The binder covers a patch of strands and adjoining loops on a bacterial DUF3997 domain-containing protein, a surface that mixes hydrophobic, polar and charged residues.

Target sequence: MFINRKGLKISVLMALMLLLAGCGPSDERLVGPYLLAHIDSQKDMYLCYELPEGNCVGRIQKTVFAVGWDERYIVAKRHPDNDRKIVQYFFLEMEKDSVTGPMTEESFHQHARLLGLPAFSKTIRQLE

Starting minibinder, 67 residues: QKENELYMGIKEKNGKLYIFLGFSSKPTKKKKDVLTKFIKEVQEKKLSIEEAKKLFEKTREEVKKLQ

A model of the two together, with the target as the first chain:
């Protein structure tokens, strides 16, 4: 029976490196070039577009607390100015890299029915 | 209100800067191009954090003029 502690440590490190190599520091890739990232603190969570060298340029401003996506669209909700009492809705069409919003929940649902927008599938509960 | 402000964060890993830019509103193509140029300058000239912040303030003023 062979016990390989170096092999186990290497596998864990490779898994961690793969997670980091897919995005810049402390980022989560949603789909294509679109990342959910934070800048100075987790309360700065926003949606951004990845550029060369691991840089990112915002598309939907902080503080994004919920997102969903499919092959055509990304949907997002945020609290403006860290005000948890206010929720703003957005959608992004990936082919055009075009953001629509901020809009109310009612307006968002109207667009969602017309365009077939995806459901929200990820909520950052600490930010909600 | 700060809803229309351009903001920046800088992360450093292994001596390399990573520029994270954000907008309070959706940017036009002209604004995106100016910001892409800013990022390239920081990376190509290997600016320090303080130099990048100073260049960013100049870039912020340029973006305001693209209305």
């Amino acid at each position: 029976m062979f016990i390989n502690r170096k092999g186990l440590k290497i596998s864990v490190l490779m898994a961690l490196m793969l997670l980091l190599a897919g995005c810049g520091p402390s980022d989560e890739r949603l789909v294509g070039p679109y990342l959910l990232a934070h800048i100075d603190s987790q309360k700065d969570m926003y949606l951004c577009y990845e550029l060369p060298e691991g840089n990112c340029v915002g598309r939907i401003q902080k503080t994004v607390f919920a997102v969903g996506w499919d092959e055509r669209y990304i949907v997002a909700k945020r609290h403006p100015d860290n005000d948890r009492k206010i929720v703003q809705y957005f959608f992004l069409e990936m082919e055009k890299d075009s953001v629509t919003g901020p809009m109310t929940e009612e307006s968002f649902h109207q667009h969602a029915r017309l365009l077939g927008l995806p459901a929200f599938s990820k909520t950052i509960r600490q930010l909600e | 209100q700060k809803e229309n402000e351009l903001y920046m964060g800088i992360k450093e890993k292994n001596g390399k800067l990573y520029i994270f830019l954000g907008f309070s509103s959706k940017p036009t193509k002209k604004k995106k191009d100016v910001l892409t140029k800013f990022i390239k300058e920081v990376q190509e000239k290997k600016l320090s954090i303080e130099e990048a912040k100073k260049l960013f303030e100049k870039t912020r003023e340029e973006v305001k003029k693209l209305q």

All structures and changes in binding described here are computed, and none is measured in a laboratory. Each design is compared with the parent sequence, meaning the best one so far.

Design 1 makes F20K in the binder's second strand and K26P in a loop. The starting binder has no reliable placement, so its contacts are unknown. Is this design at least as good as the parent sequence?

Prediction: Yes, it far surpasses it and becomes the parent sequence. K20 forms a salt bridge with target D27, hydrogen-bonds to the backbone of target H38 and lies against target I39. P26 rests on target F90 and V99. Charge pairing and nonpolar packing probably both help.

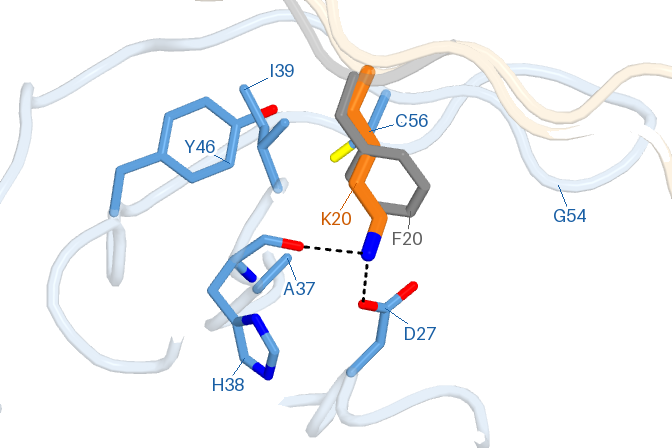
F20K, with the old side chain gray, the new one orange, and target residues including D27, H38 and I39 blue. Only one of the repeated predictions is pictured each time, with dashes for its possible hydrogen bonds; the discussion ignores those that don't recur across predictions.

Design 2 combines K11N, at a first-strand position without lasting target contact, with P26K, which removes the proline from target F90 and V99. What happens to affinity?

Prediction: Affinity falls sharply. N11 makes no lasting contact either. K26 touches target V99 and bonds to its backbone but misses F90, while binder Y7 and P27 lose their packing. Proline may hold the loop in shape, though K11N could share the blame.

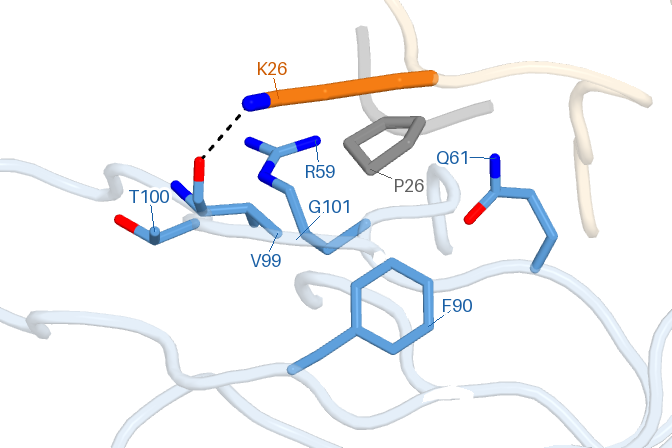
P26K beside target F90 and V99.

Design 3 makes K32Q and Q43N in the helix. K32 forms a salt bridge and a backbone hydrogen bond with target D97 and lies against the like-charged R59; Q43 grazes target E53 and N55. Should this pair be avoided?

Prediction: Yes, binding drops. Q32 keeps target R59, N43 meets target E53, and binder K29 takes over the salt bridge, but binder S24 and P26 lose their contacts. K29 may be an imperfect substitute, although neither mutation is tested alone.

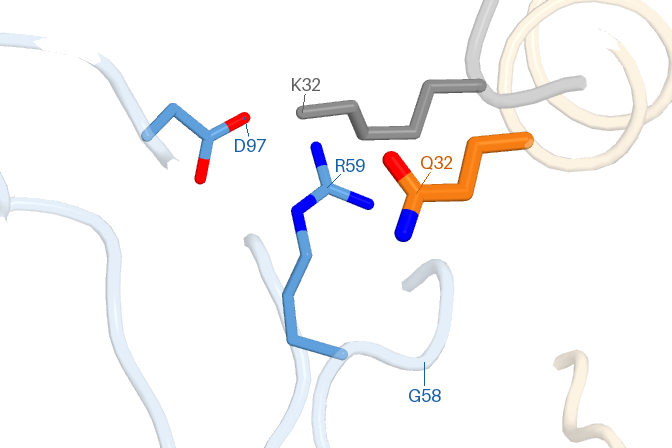
K32Q with target R59 and D97.

Design 4 makes I39N in the binder's helix, where isoleucine sits against target L51 and N55. Does it sacrifice binding strength?

Prediction: Yes, a great deal. The binder adopts a different pose, with N39 just brushing target V57 and R59. A polar amide probably cannot replace the hydrophobic contact with L51.

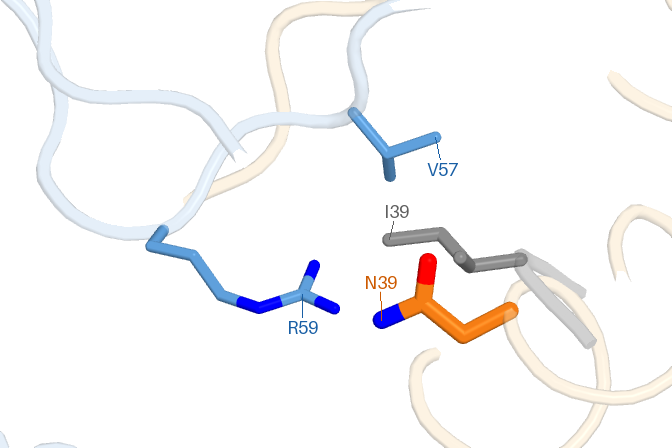
I39N near target V57 and R59, with the old binder overlaid on the new pose.

Design 5 makes I19L in the second strand, where I19 hydrogen-bonds through its backbone to target N55 and C56. Does it at least match the parent sequence?

Prediction: No, it falls far short, and the binder cannot be placed reliably. Leucine offers the same backbone groups, so the contacts do not explain this. Isoleucine, which branches at its beta carbon, may support the strand better.

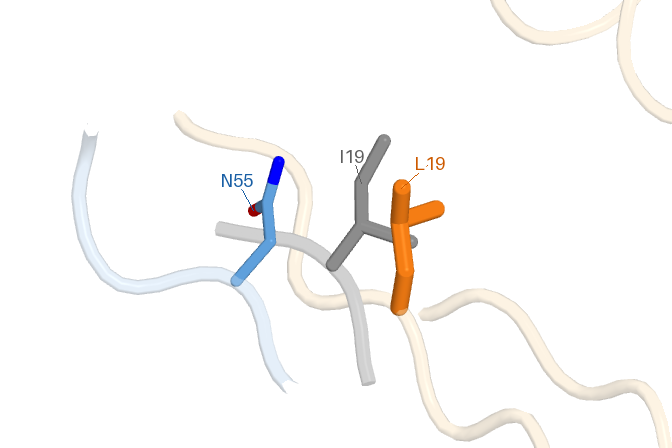
I19L beside target N55.

Design 6 makes Y7W in the first strand, where tyrosine leans on target I39. How does affinity respond?

Prediction: There is no discernible effect, and Y7 stays. W7 keeps target I39 and adds Y46, while binder K20 gains target C56. Either aromatic ring seems sufficient, and extra contacts need not bring a benefit.

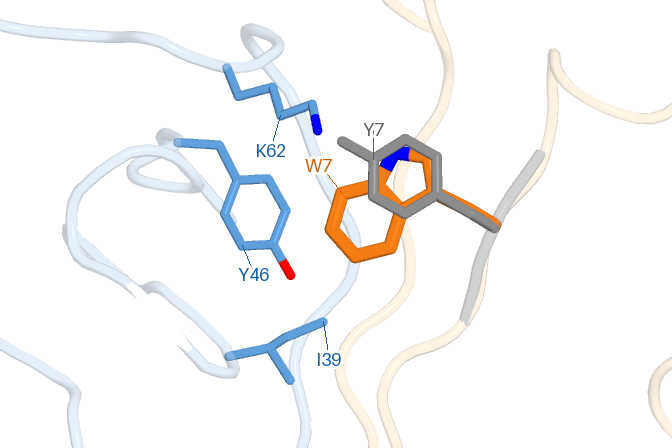
Y7W with target I39, Y46 and K62.

Design 7 makes Y18F, removing the hydroxyl from a second-strand ring that lies over target G54. Should it be avoided?

Prediction: Not necessarily; it is about neutral and is not carried forward. F18 still covers G54, and binder K20 again gains target C56. The hydroxyl appears dispensable.

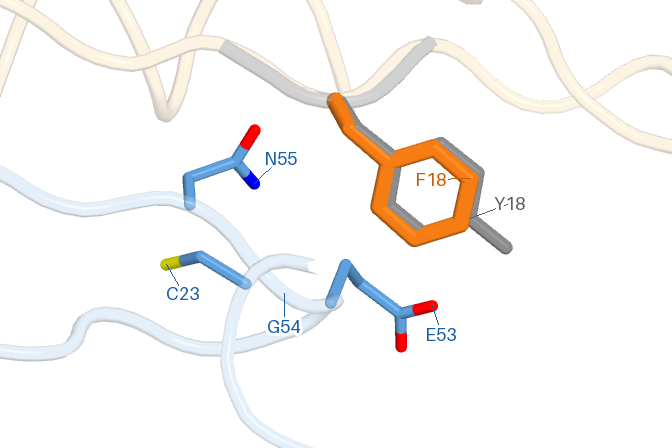
Y18F near target E53, G54 and N55.

Design 8 pairs P26Q with I39S, replacing the proline on target F90 and V99 and the isoleucine on target L51 and N55. Is binding strength sacrificed?

Prediction: Yes, severely, and no dependable pose emerges. Turning both nonpolar contacts polar is a likely cause, though their shares cannot be separated.

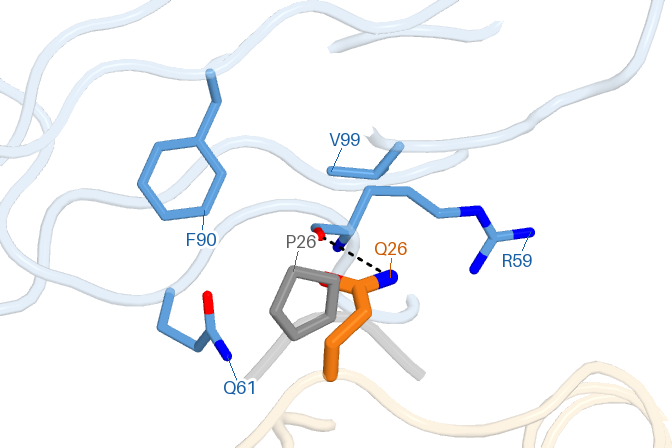
P26Q with target F90 and V99.

Design 9 makes Y18V, exchanging the ring over target G54 for a small branched side chain. Does it clear the bar set by the parent sequence?

Prediction: Yes, it surpasses it, and Y18V is carried forward. V18 only skims target E53, G54 and N55, and binder K16 loses its packing against E53. The contacts do not explain the gain, which may reflect valine's preference for strands.

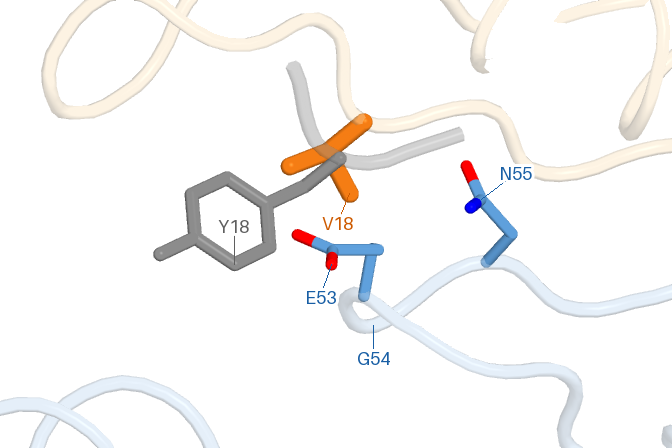
Y18V beside target E53, G54 and N55.

Design 10 combines K2R, in a loop without steady target contact, with G9P, where the first strand lightly touches target I39. What is the effect on affinity?

Prediction: Affinity decreases greatly. R2 remains unengaged, P9 presses on target I39, and binder K11 bonds to that residue's backbone. Proline lacks a backbone amide hydrogen and may disrupt the strand, although an effect of K2R cannot be excluded.

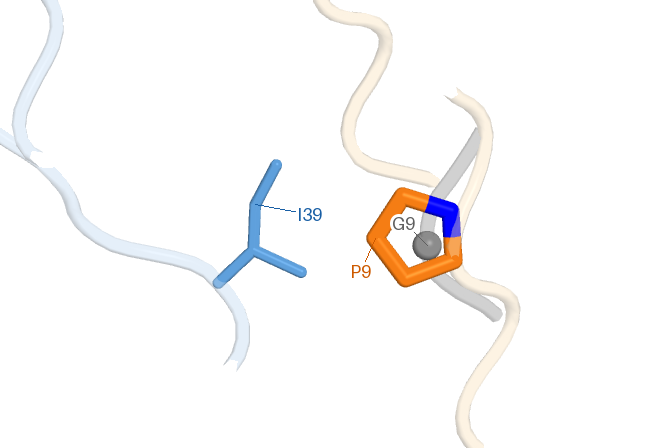
G9P next to target I39.

Design 11 makes Y7D and K20E. Both original residues contact target I39, and K20 also engages target D27 and H38. Are these mutations to be avoided?

Prediction: Yes, binding drops steeply, leaving no trustworthy pose. E20 would plausibly repel target D27, and D7 is poorly suited to covering an isoleucine. Either or both could be responsible.

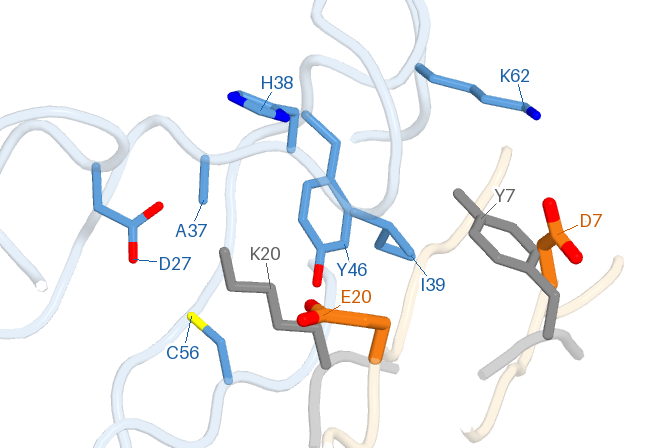
K20E and Y7D, overlaid on the earlier pose, with target D27, H38 and I39.

Design 12 makes P27L in the binder loop, where proline nestles against target G58 and R59. Does it cost binding strength?

Prediction: Yes, the cost is large. L27 meets target Y49 and bonds through its backbone to D97, and binder K32 also reaches Y49. Meanwhile, binder L21 loses its bond to target Y46, and P26 leaves target F90 and V99. Proline's rigidity probably keeps this region aligned.

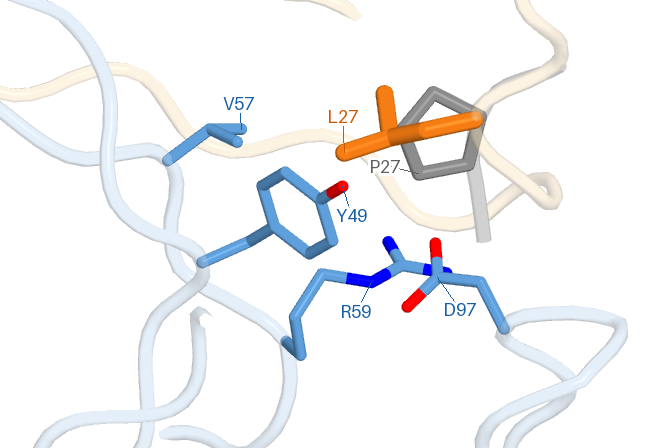
P27L near target Y49, R59 and D97, with the old binder overlaid on the new pose.

Design 13 makes I19K, placing a charge on the residue whose backbone bonds to target N55 and C56. Does it hold up against the parent sequence?

Prediction: No, it fares far worse, and its placement is uncertain. Lysine, like leucine, lacks beta branching, so both results suggest that isoleucine's shape supports the strand or the binder's fold.

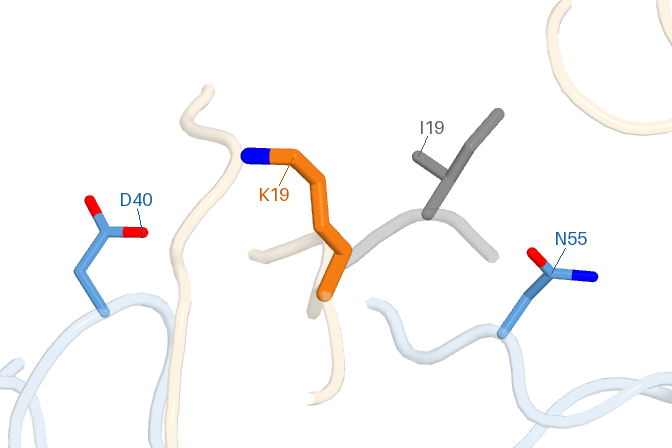
I19K, overlaid on the earlier pose, with target D40 and N55.

Design 14 makes L35A, shortening a helix side chain that contacts target V57. How does this affect affinity?

Prediction: Affinity increases, and L35A joins the parent sequence. A35 still contacts V57, so no new partner accounts for the gain. Alanine suits helices and may fit this space more comfortably.

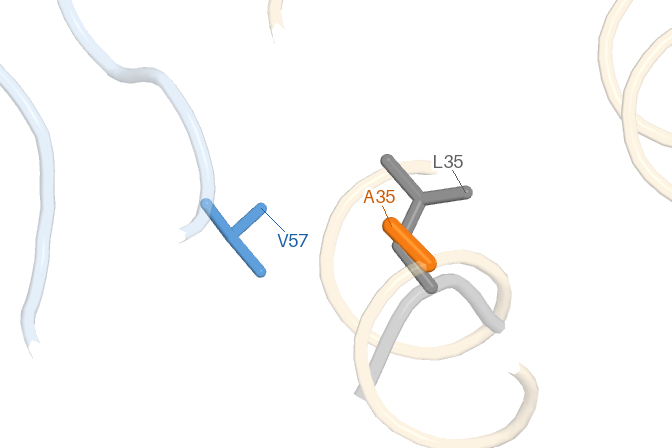
L35A beside target V57.

Design 15 makes L17V and V18I in the second strand. L17 grazes target N55, and V18 grazes target E53, G54 and N55. Should these mutations be avoided?

Prediction: Not necessarily; together they are about neutral, and the parent sequence stands. The same light contacts persist, consistent with position 18 accepting either beta-branched residue.

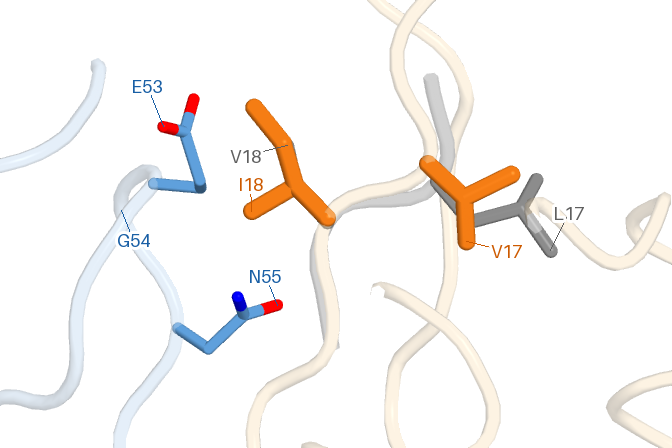
V18I and L17V with target E53, G54 and N55.

Design 16 combines P27N and I39M. In the parent sequence, P27 rests on target R59, and binder I39 on target L51 and N55. Does the pair give up binding strength?

Prediction: Yes, by a wide margin. M39 keeps both partners and N27 bonds to the backbone of target G58, but binder P26 loses target F90 and binder T36 loses target L51. A loosened loop would agree with P27L, though methionine may contribute too.

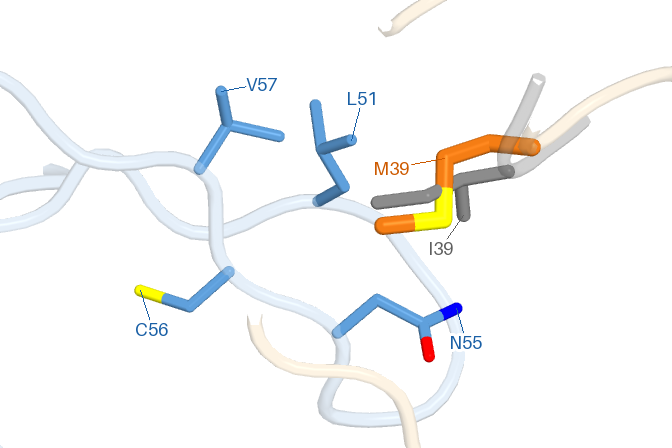
I39M near target L51 and N55.

The best overall is design 14, which carries Y18V, F20K, K26P and L35A and is predicted to bind far better than the start.

Final sequence: QKENELYMGIKEKNGKLVIKLGFSSPPTKKKKDVATKFIKEVQEKKLSIEEAKKLFEKTREEVKKLQ

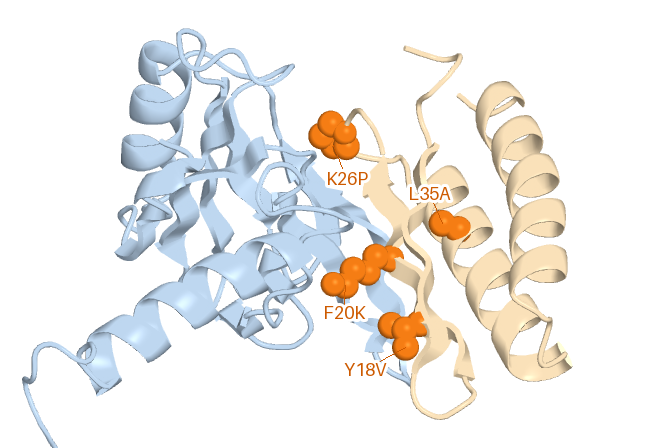
The final complex, with the target pale blue, the binder pale orange and side chains that differ from the start as orange spheres.

The predictions favor a binder whose second strand pairs with the target's backbone, binder I19 with target C56 and binder L21 with C56 and G58. Along that strand they prefer isoleucine at 19, a beta-branched residue over an aromatic one at 18, and lysine at 20 facing target D27. Either tyrosine or tryptophan at binder position 7 covers target I39.

In the binder's loop, they favor prolines at 26 and 27, against target F90, V99 and R59. In its helix, they favor lysine at 32 for target D97, a small alanine at 35 over target V57, and hydrophobic isoleucine at 39 against target L51.

The clearest predicted liabilities are leucine or lysine at binder position 19, leucine at 27 and asparagine at 39. Paired mutations also caution, less conclusively, against replacing P26 or K32, putting proline at 9, or placing acidic residues at 7 and 20.